Minibinder variants against an Asgard Roadblock/LAMTOR2 protein

The target was a Roadblock/LAMTOR2 domain-containing protein from the Asgard group.

Target sequence: MSEKLVNTATEFRDEIPELEGLLIGKLDGTKLWGDTLKDLNHEFILSSASVAVRATMKISEAIDKKSINQLDVEISGGYVTIIVLKKGLVLGFYGEDARAQLGIIKKNLGTFAQKIEKLI

Starting binder sequence: MTRRHEREIEALVEQFLRDNPGVSSKILFARARAGVARYAAENGADYDDVYIHYHGTLIDRLAQQ

Backbone model:
Amino acid sequence: MSEKLVNTATEFRDEIPELEGLLIGKLDGTKLWGDTLKDLNHEFILSSASVAVRATMKISEAIDKKSINQLDVEISGGYVTIIVLKKGLVLGFYGEDARAQLGIIKKNLGTFAQKIEKLI
Amino acid sequence: MTRRHEREIEALVEQFLRDNPGVSSKILFARARAGVARYAAENGADYDDVYIHYHGTLIDRLAQQ
Repeated sequence: MSEKLVNTATEFRDEIPELEGLLIGKLDGTKLWGDTLKDLNHEFILSSASVAVRATMKISEAIDKKSINQLDVEISGGYVTIIVLKKGLVLGFYGEDARAQLGIIKKNLGTFAQKIEKLI
Repeated sequence: MTRRHEREIEALVEQFLRDNPGVSSKILFARARAGVARYAAENGADYDDVYIHYHGTLIDRLAQQ
């Protein structure tokens, strides 16, 4: 695992305490880096995210569009943001109490994901 | 992807789980990725379609355990 990737991800994780988890993977679901407050199955989450991304690409194809860039999902008790990169994906999830900060969190995840794209 | 391919993939996932008891999630999903690639290549099937069904079935079965 790249030292630059680890340092960048750890630094970002410390900047956004509202995140309950942050995962970085390849498009095939391979884990590159992850930190979740609870002891969760990162490989299961990343594989599930890859299924969701690929299935959503079928929608994009069906409406004659190109690729997808991002999924934003409201779930019971929180939110999931999946940013789709050329070589990977960045997944962040956060609770309902972060609702007022959704715009800022998504913007920060987007900026972070652009840095990650260069390191993977 | 055809109904026959879907049924074949479901059967492959069931056998895959029987063949890999007690392995870590990292190893399990790495082996599953290899299975997806092999099935897609051998059947001339769309990789994304195979991935969705194979991993979707696998995730569903793991959630039932």

All structures, and all gains, losses and ties described here, were estimated by computation rather than measured.

The first variant carried I59->L in binder helix 3, where isoleucine lay against target F44, S47 and S48. It was predicted to associate about as readily as the starting sequence, which remained the parent. Leucine touched the same residues, consistent with its similar size and hydrophobicity.

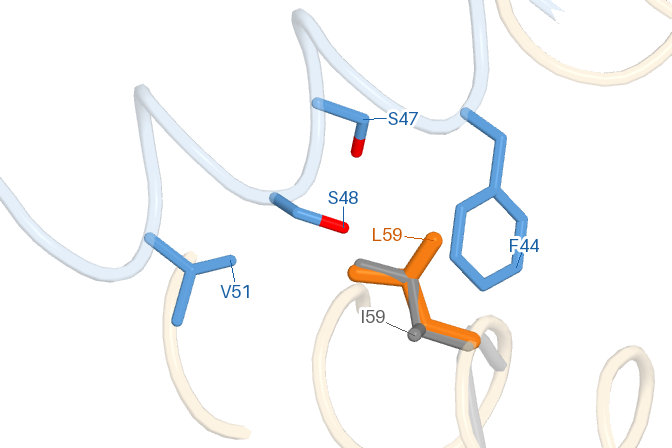
I59->L beside target F44, S47, S48 and V51, with the old side chain gray, the new one orange and target residues blue. These views use one predicted model apiece and draw its polar contacts as dashes; the text follows the consensus of the predictions, so the two can differ.

F16->L/I59->L paired that edit with one in helix 1, where F16 had no lasting target contact. The modelled binder was likely tighter, and it became the parent sequence. L16 also stayed off the target, L59 kept its neighbours, and binder D46 lost a salt bridge to target K58. Since I59->L alone was neutral, F16->L probably helped, alone or in combination, though the contacts did not show how.

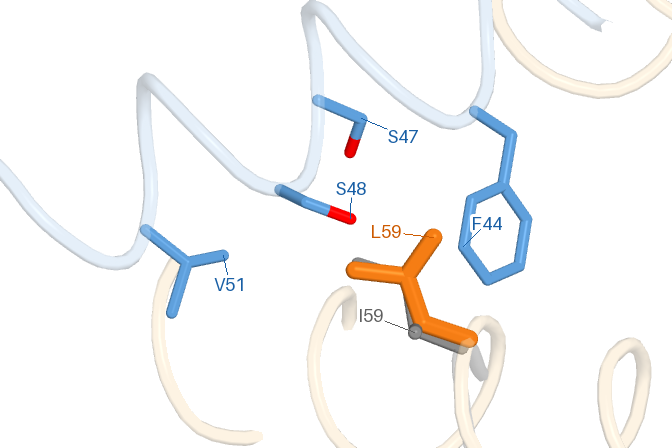
I59->L with target F44, S47, S48 and V51.

H55->F replaced a helix 3 histidine that hydrogen-bonded to target S47. The result was computed to be about as tight a binder as the parent sequence and was not kept. Phenylalanine rested against S47, while binder L62 left target F44. The new packing may have roughly offset what was lost.

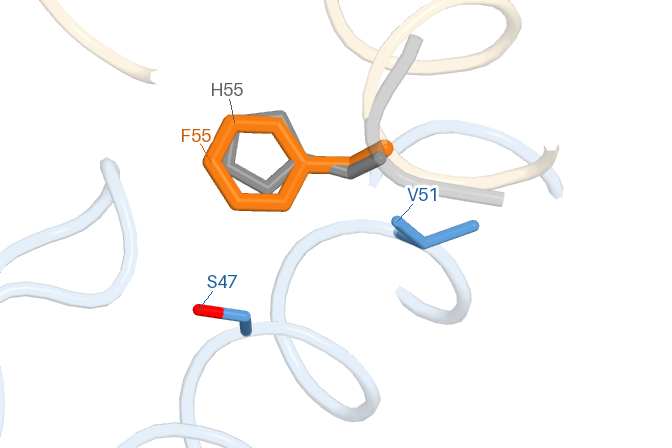
H55->F with target S47 and V51.

L59->K put lysine where leucine met target F44, S47 and S48. With it in place, the binder was predicted to underperform the parent sequence by a wide margin. It could not be placed reliably on the target, plausibly because burying a charge beside F44 is costly.

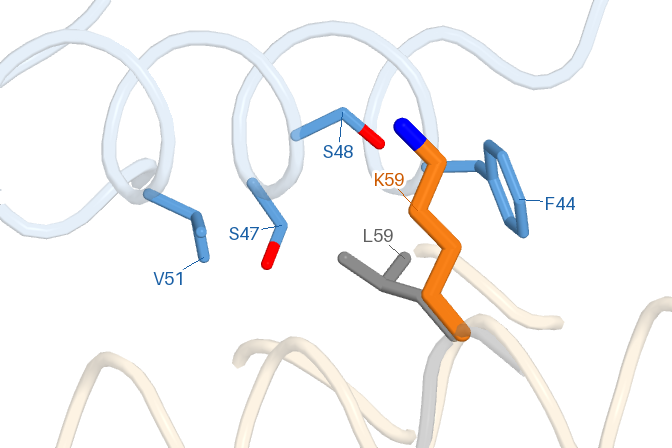
L59->K laid onto the earlier design's pose, with target F44, S47, S48 and V51.

H55->I exchanged the histidine bonded to target S47 for a branched aliphatic residue. The binding prediction was a gain, and the edit joined the parent sequence. I55 gave up the hydrogen bond and settled against target V51. This nonpolar pairing, which phenylalanine had not made, probably suited the site better.

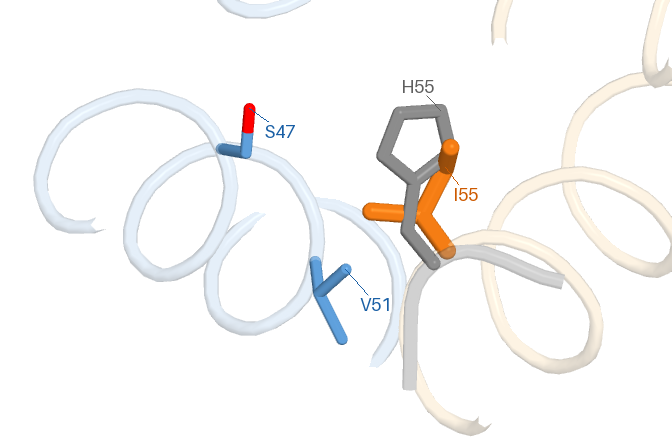
H55->I with target S47 and V51.

I52->D introduced an acid in helix 3, where isoleucine in the parent sequence touched target R54 and A55. The variant was expected to associate far less readily. D52 formed a salt bridge with target K58 but lost the earlier packing, and the ion pair apparently could not repay the loss of nonpolar contact.

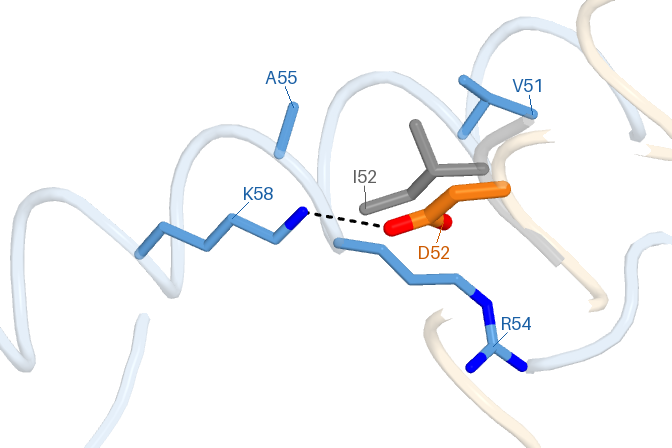
I52->D with target V51, R54, A55 and K58.

D48->E lengthened a helix 3 acid that paired with target R54. Predicted binding was about level with the parent sequence, which was retained. E48 preserved the salt bridge, although binder R33 lost one to target E43. Charge seemed to matter more here than length.

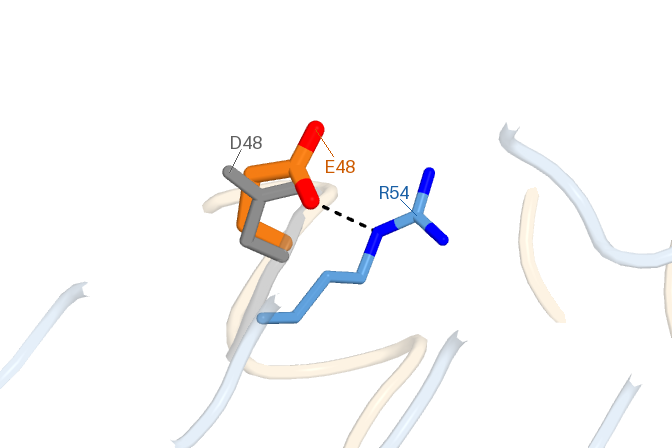
D48->E with target R54.

R33->K/Y51->W changed two residues that met target D28. In helix 2, R33 had lain against target D28 and T30, with salt bridges to D28 and E43 and a hydrogen bond to T30. In helix 3, Y51 had nestled among target D28, S50, V51 and R54, hydrogen-bonding to S50 and the D28 backbone. The variant was modelled as a much looser binder than the parent sequence. K33 lost the E43 bridge and T30 packing, and W51 lost the backbone bond and the packing against S50 and V51. New contacts from binder D46 and I52 to target K58 evidently did not compensate, and neither edit could be blamed individually.

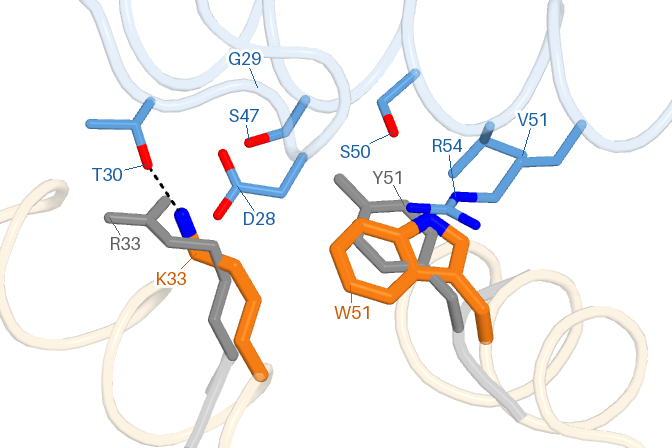
R33->K/Y51->W with target D28, G29, T30, S47, S50, V51 and R54.

D48->Y substituted an aromatic ring for the acid paired with target R54. In the prediction, this binder fell far short of the parent sequence. Y48 leaned on R54 without a salt bridge, binder K26 gained contact with target E43, and binder R33 lost its E43 bridge. Given that glutamate was tolerated, the missing negative charge was the likely cause.

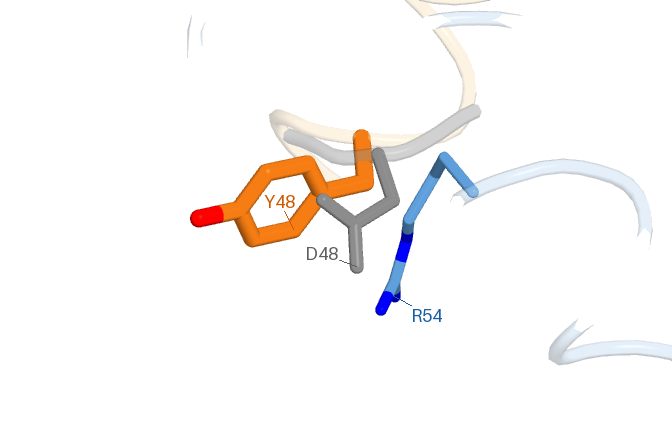
D48->Y with target R54.

S25->H enlarged a helix 2 serine that hydrogen-bonded to target N41 and touched E43. The computed effect on binding was essentially no change, and serine stayed. H25 kept the N41 bond, which may be what counted at this position. Its E43 contact and the bridge from binder R33 to E43 disappeared, while binder D48 gained packing against target R54.

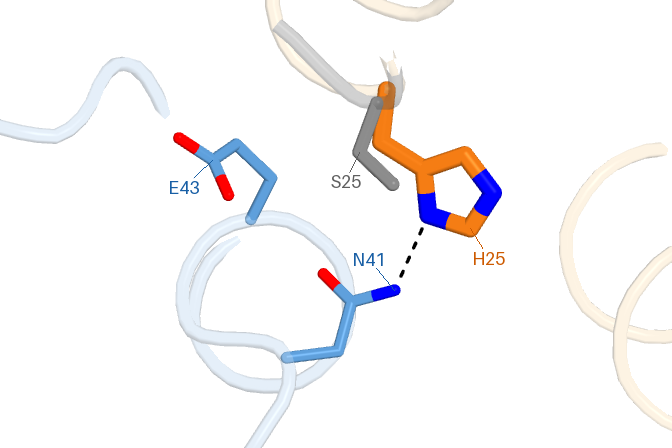
S25->H with target N41 and E43.

D49->Q neutralized the helix 3 acid that formed a salt bridge with target K58. The variant was predicted to associate less readily than the parent sequence. Glutamine only grazed K58, suggesting that charge attraction had held the pair together.

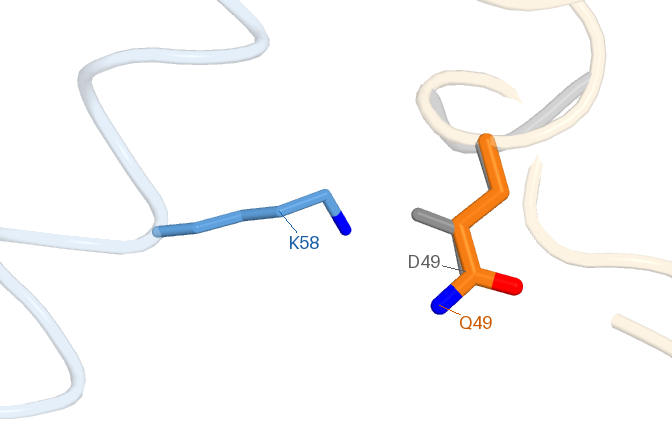
D49->Q with target K58.

R33->F removed the arginine that engaged target D28, T30 and E43. Modelled binding was much looser than for the parent sequence. The ring lay along the target loop at D28, G29 and T30 but made no salt bridge or hydrogen bond, probably leaving polar groups covered without partners.

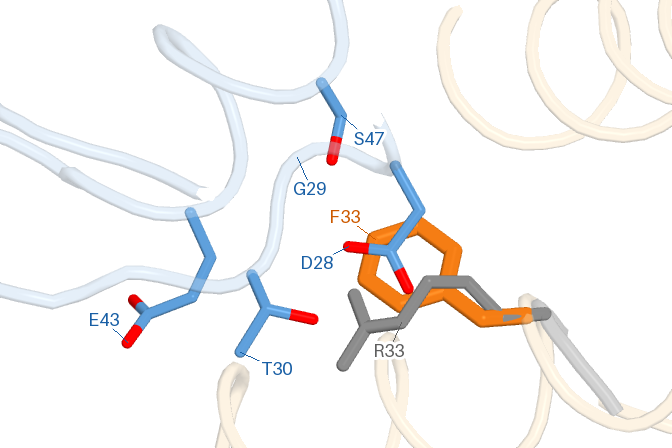
R33->F with target D28, G29, T30, E43 and S47.

P21->R altered a binder loop proline that had no persistent target contact. The result was predicted to be a tighter binder and became the parent sequence. R21 made no stable contact either, so the interface did not explain the gain. Altered loop flexibility or overall charge were possible reasons.

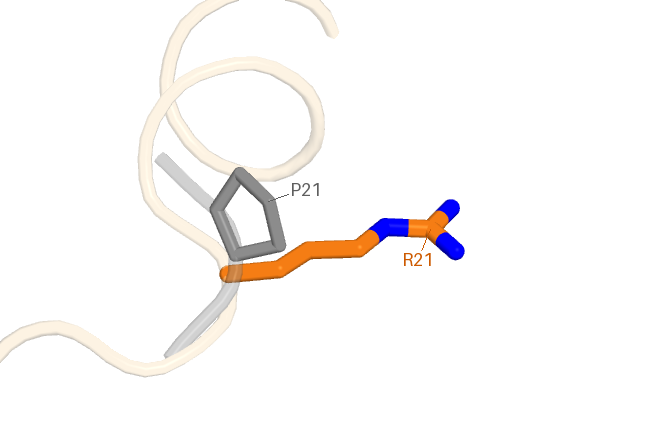
P21->R, with no target residue near enough to draw.

I9->V/K26->E combined an edit in helix 1, where I9 made no regular target contact, with a charge reversal in helix 2, where K26 only brushed target E43. The binder was expected to roughly match the parent sequence, and neither edit was kept. V9 remained off the interface and E26 at its fringe, which probably accounted for the tolerance.

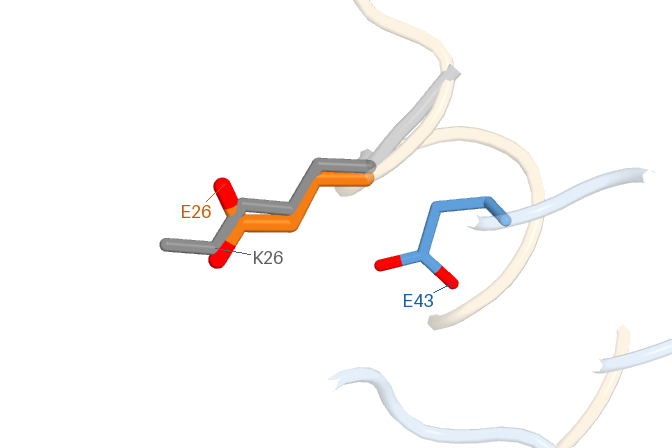
K26->E with target E43.

I55->F/L59->F placed aromatic rings where I55 met target V51 and L59 met target F44, S47 and S48. The binding prediction was a large loss relative to the parent sequence. F55 touched S47 instead of V51, while F59 kept leucine's partners. Binder S25 and L62 lost their packing against target E43 and F44 respectively, and binder Y47 and D48 gained packing against target R54. The combined bulk may have shifted the binder.

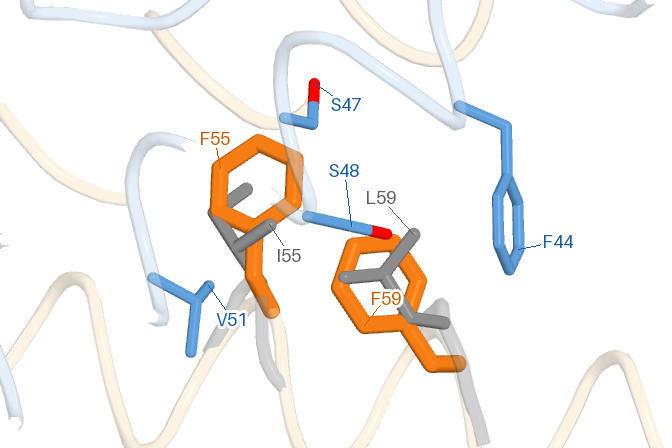
I55->F/L59->F with target F44, S47, S48 and V51.

F29->L shrank a helix 2 residue that covered target E43, F44 and S47. The variant was computed to associate less readily than the parent sequence. Leucine no longer reached F44, a likely reason for the decline. Target E43 also lost its contacts with binder S25 and R33, while gaining one with K26.

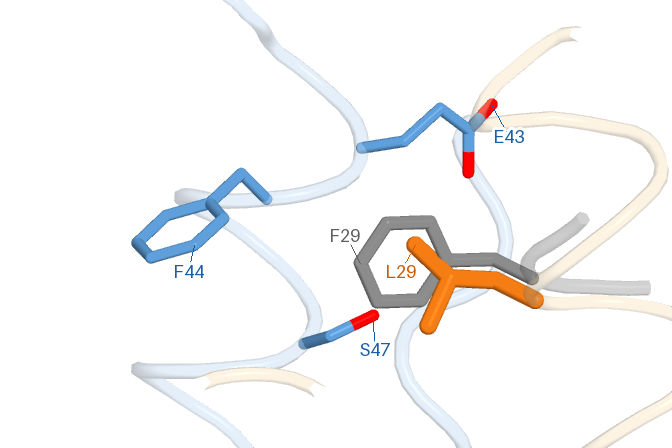
F29->L with target E43, F44 and S47.

L62->F enlarged the helix 3 leucine that rested on target F44. The modelled binder was likely looser than the parent sequence. F62 still touched F44, and binder A63 now did too, so the contacts gave no clear explanation.

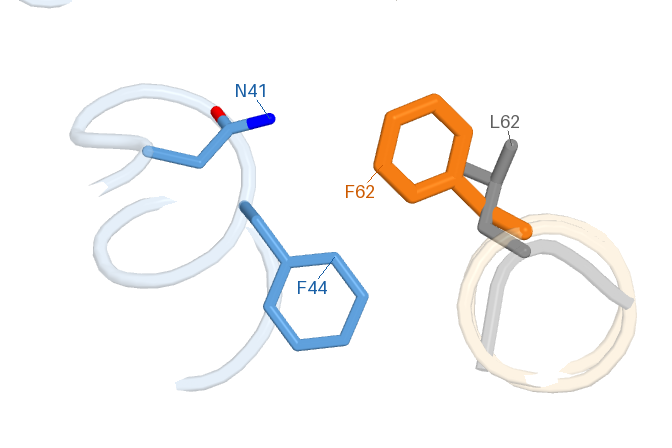
L62->F with target N41 and F44.

F29->Y added a hydroxyl to the ring lying against target E43, F44 and S47. This was predicted to give a far looser binder than the parent sequence. Y29 lost F44, binder S25 lost target N41 and E43, and binder R33 lost its E43 bridge. The hydroxyl may have fitted poorly, displacing the ring and its neighbours.

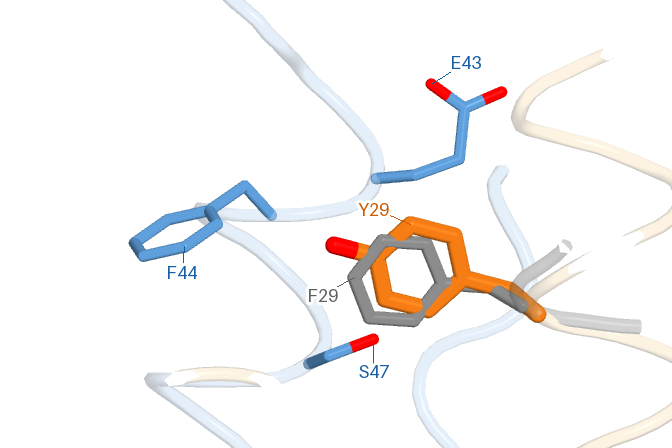
F29->Y with target E43, F44 and S47.

The best design overall carried F16->L/P21->R/H55->I/I59->L. It ranked far above the starting sequence in the predictions, and its interface was modelled with confidence.

Final binder sequence: MTRRHEREIEALVEQLLRDNRGVSSKILFARARAGVARYAAENGADYDDVYIHYIGTLLDRLAQQ

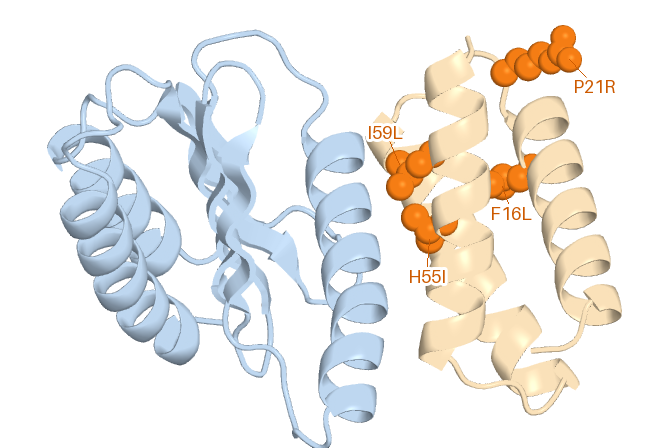
The final complex, with the target pale blue, the binder pale orange and side chains that differ from the start as orange spheres.

Overall, the predictions favored closely fitted hydrophobic side chains along the target's helical surface: phenylalanine at binder position 29, leucine or isoleucine at 59 and leucine at 62 around target F44, with isoleucines at 55 and 52 against target V51 and R54/A55 respectively. Around this core they favored complementary polar groups, namely arginine at 33 for target D28, T30 and E43, and acids at 48 and 49 for target R54 and K58. Binder Y51 linked target S50 to the D28 backbone, though it was never edited alone, and either serine or histidine at 25 supplied a hydrogen bond to target N41. Away from the interface, the predictions preferred binder R21 and, alongside L59, L16.

The predictions disfavored lysine at binder position 59, aspartate at 52 and removal of the charge at 33, 48 or 49. They also went against shrinking or hydroxylating binder F29, and against aromatic bulk at 62 or at 55 and 59 together.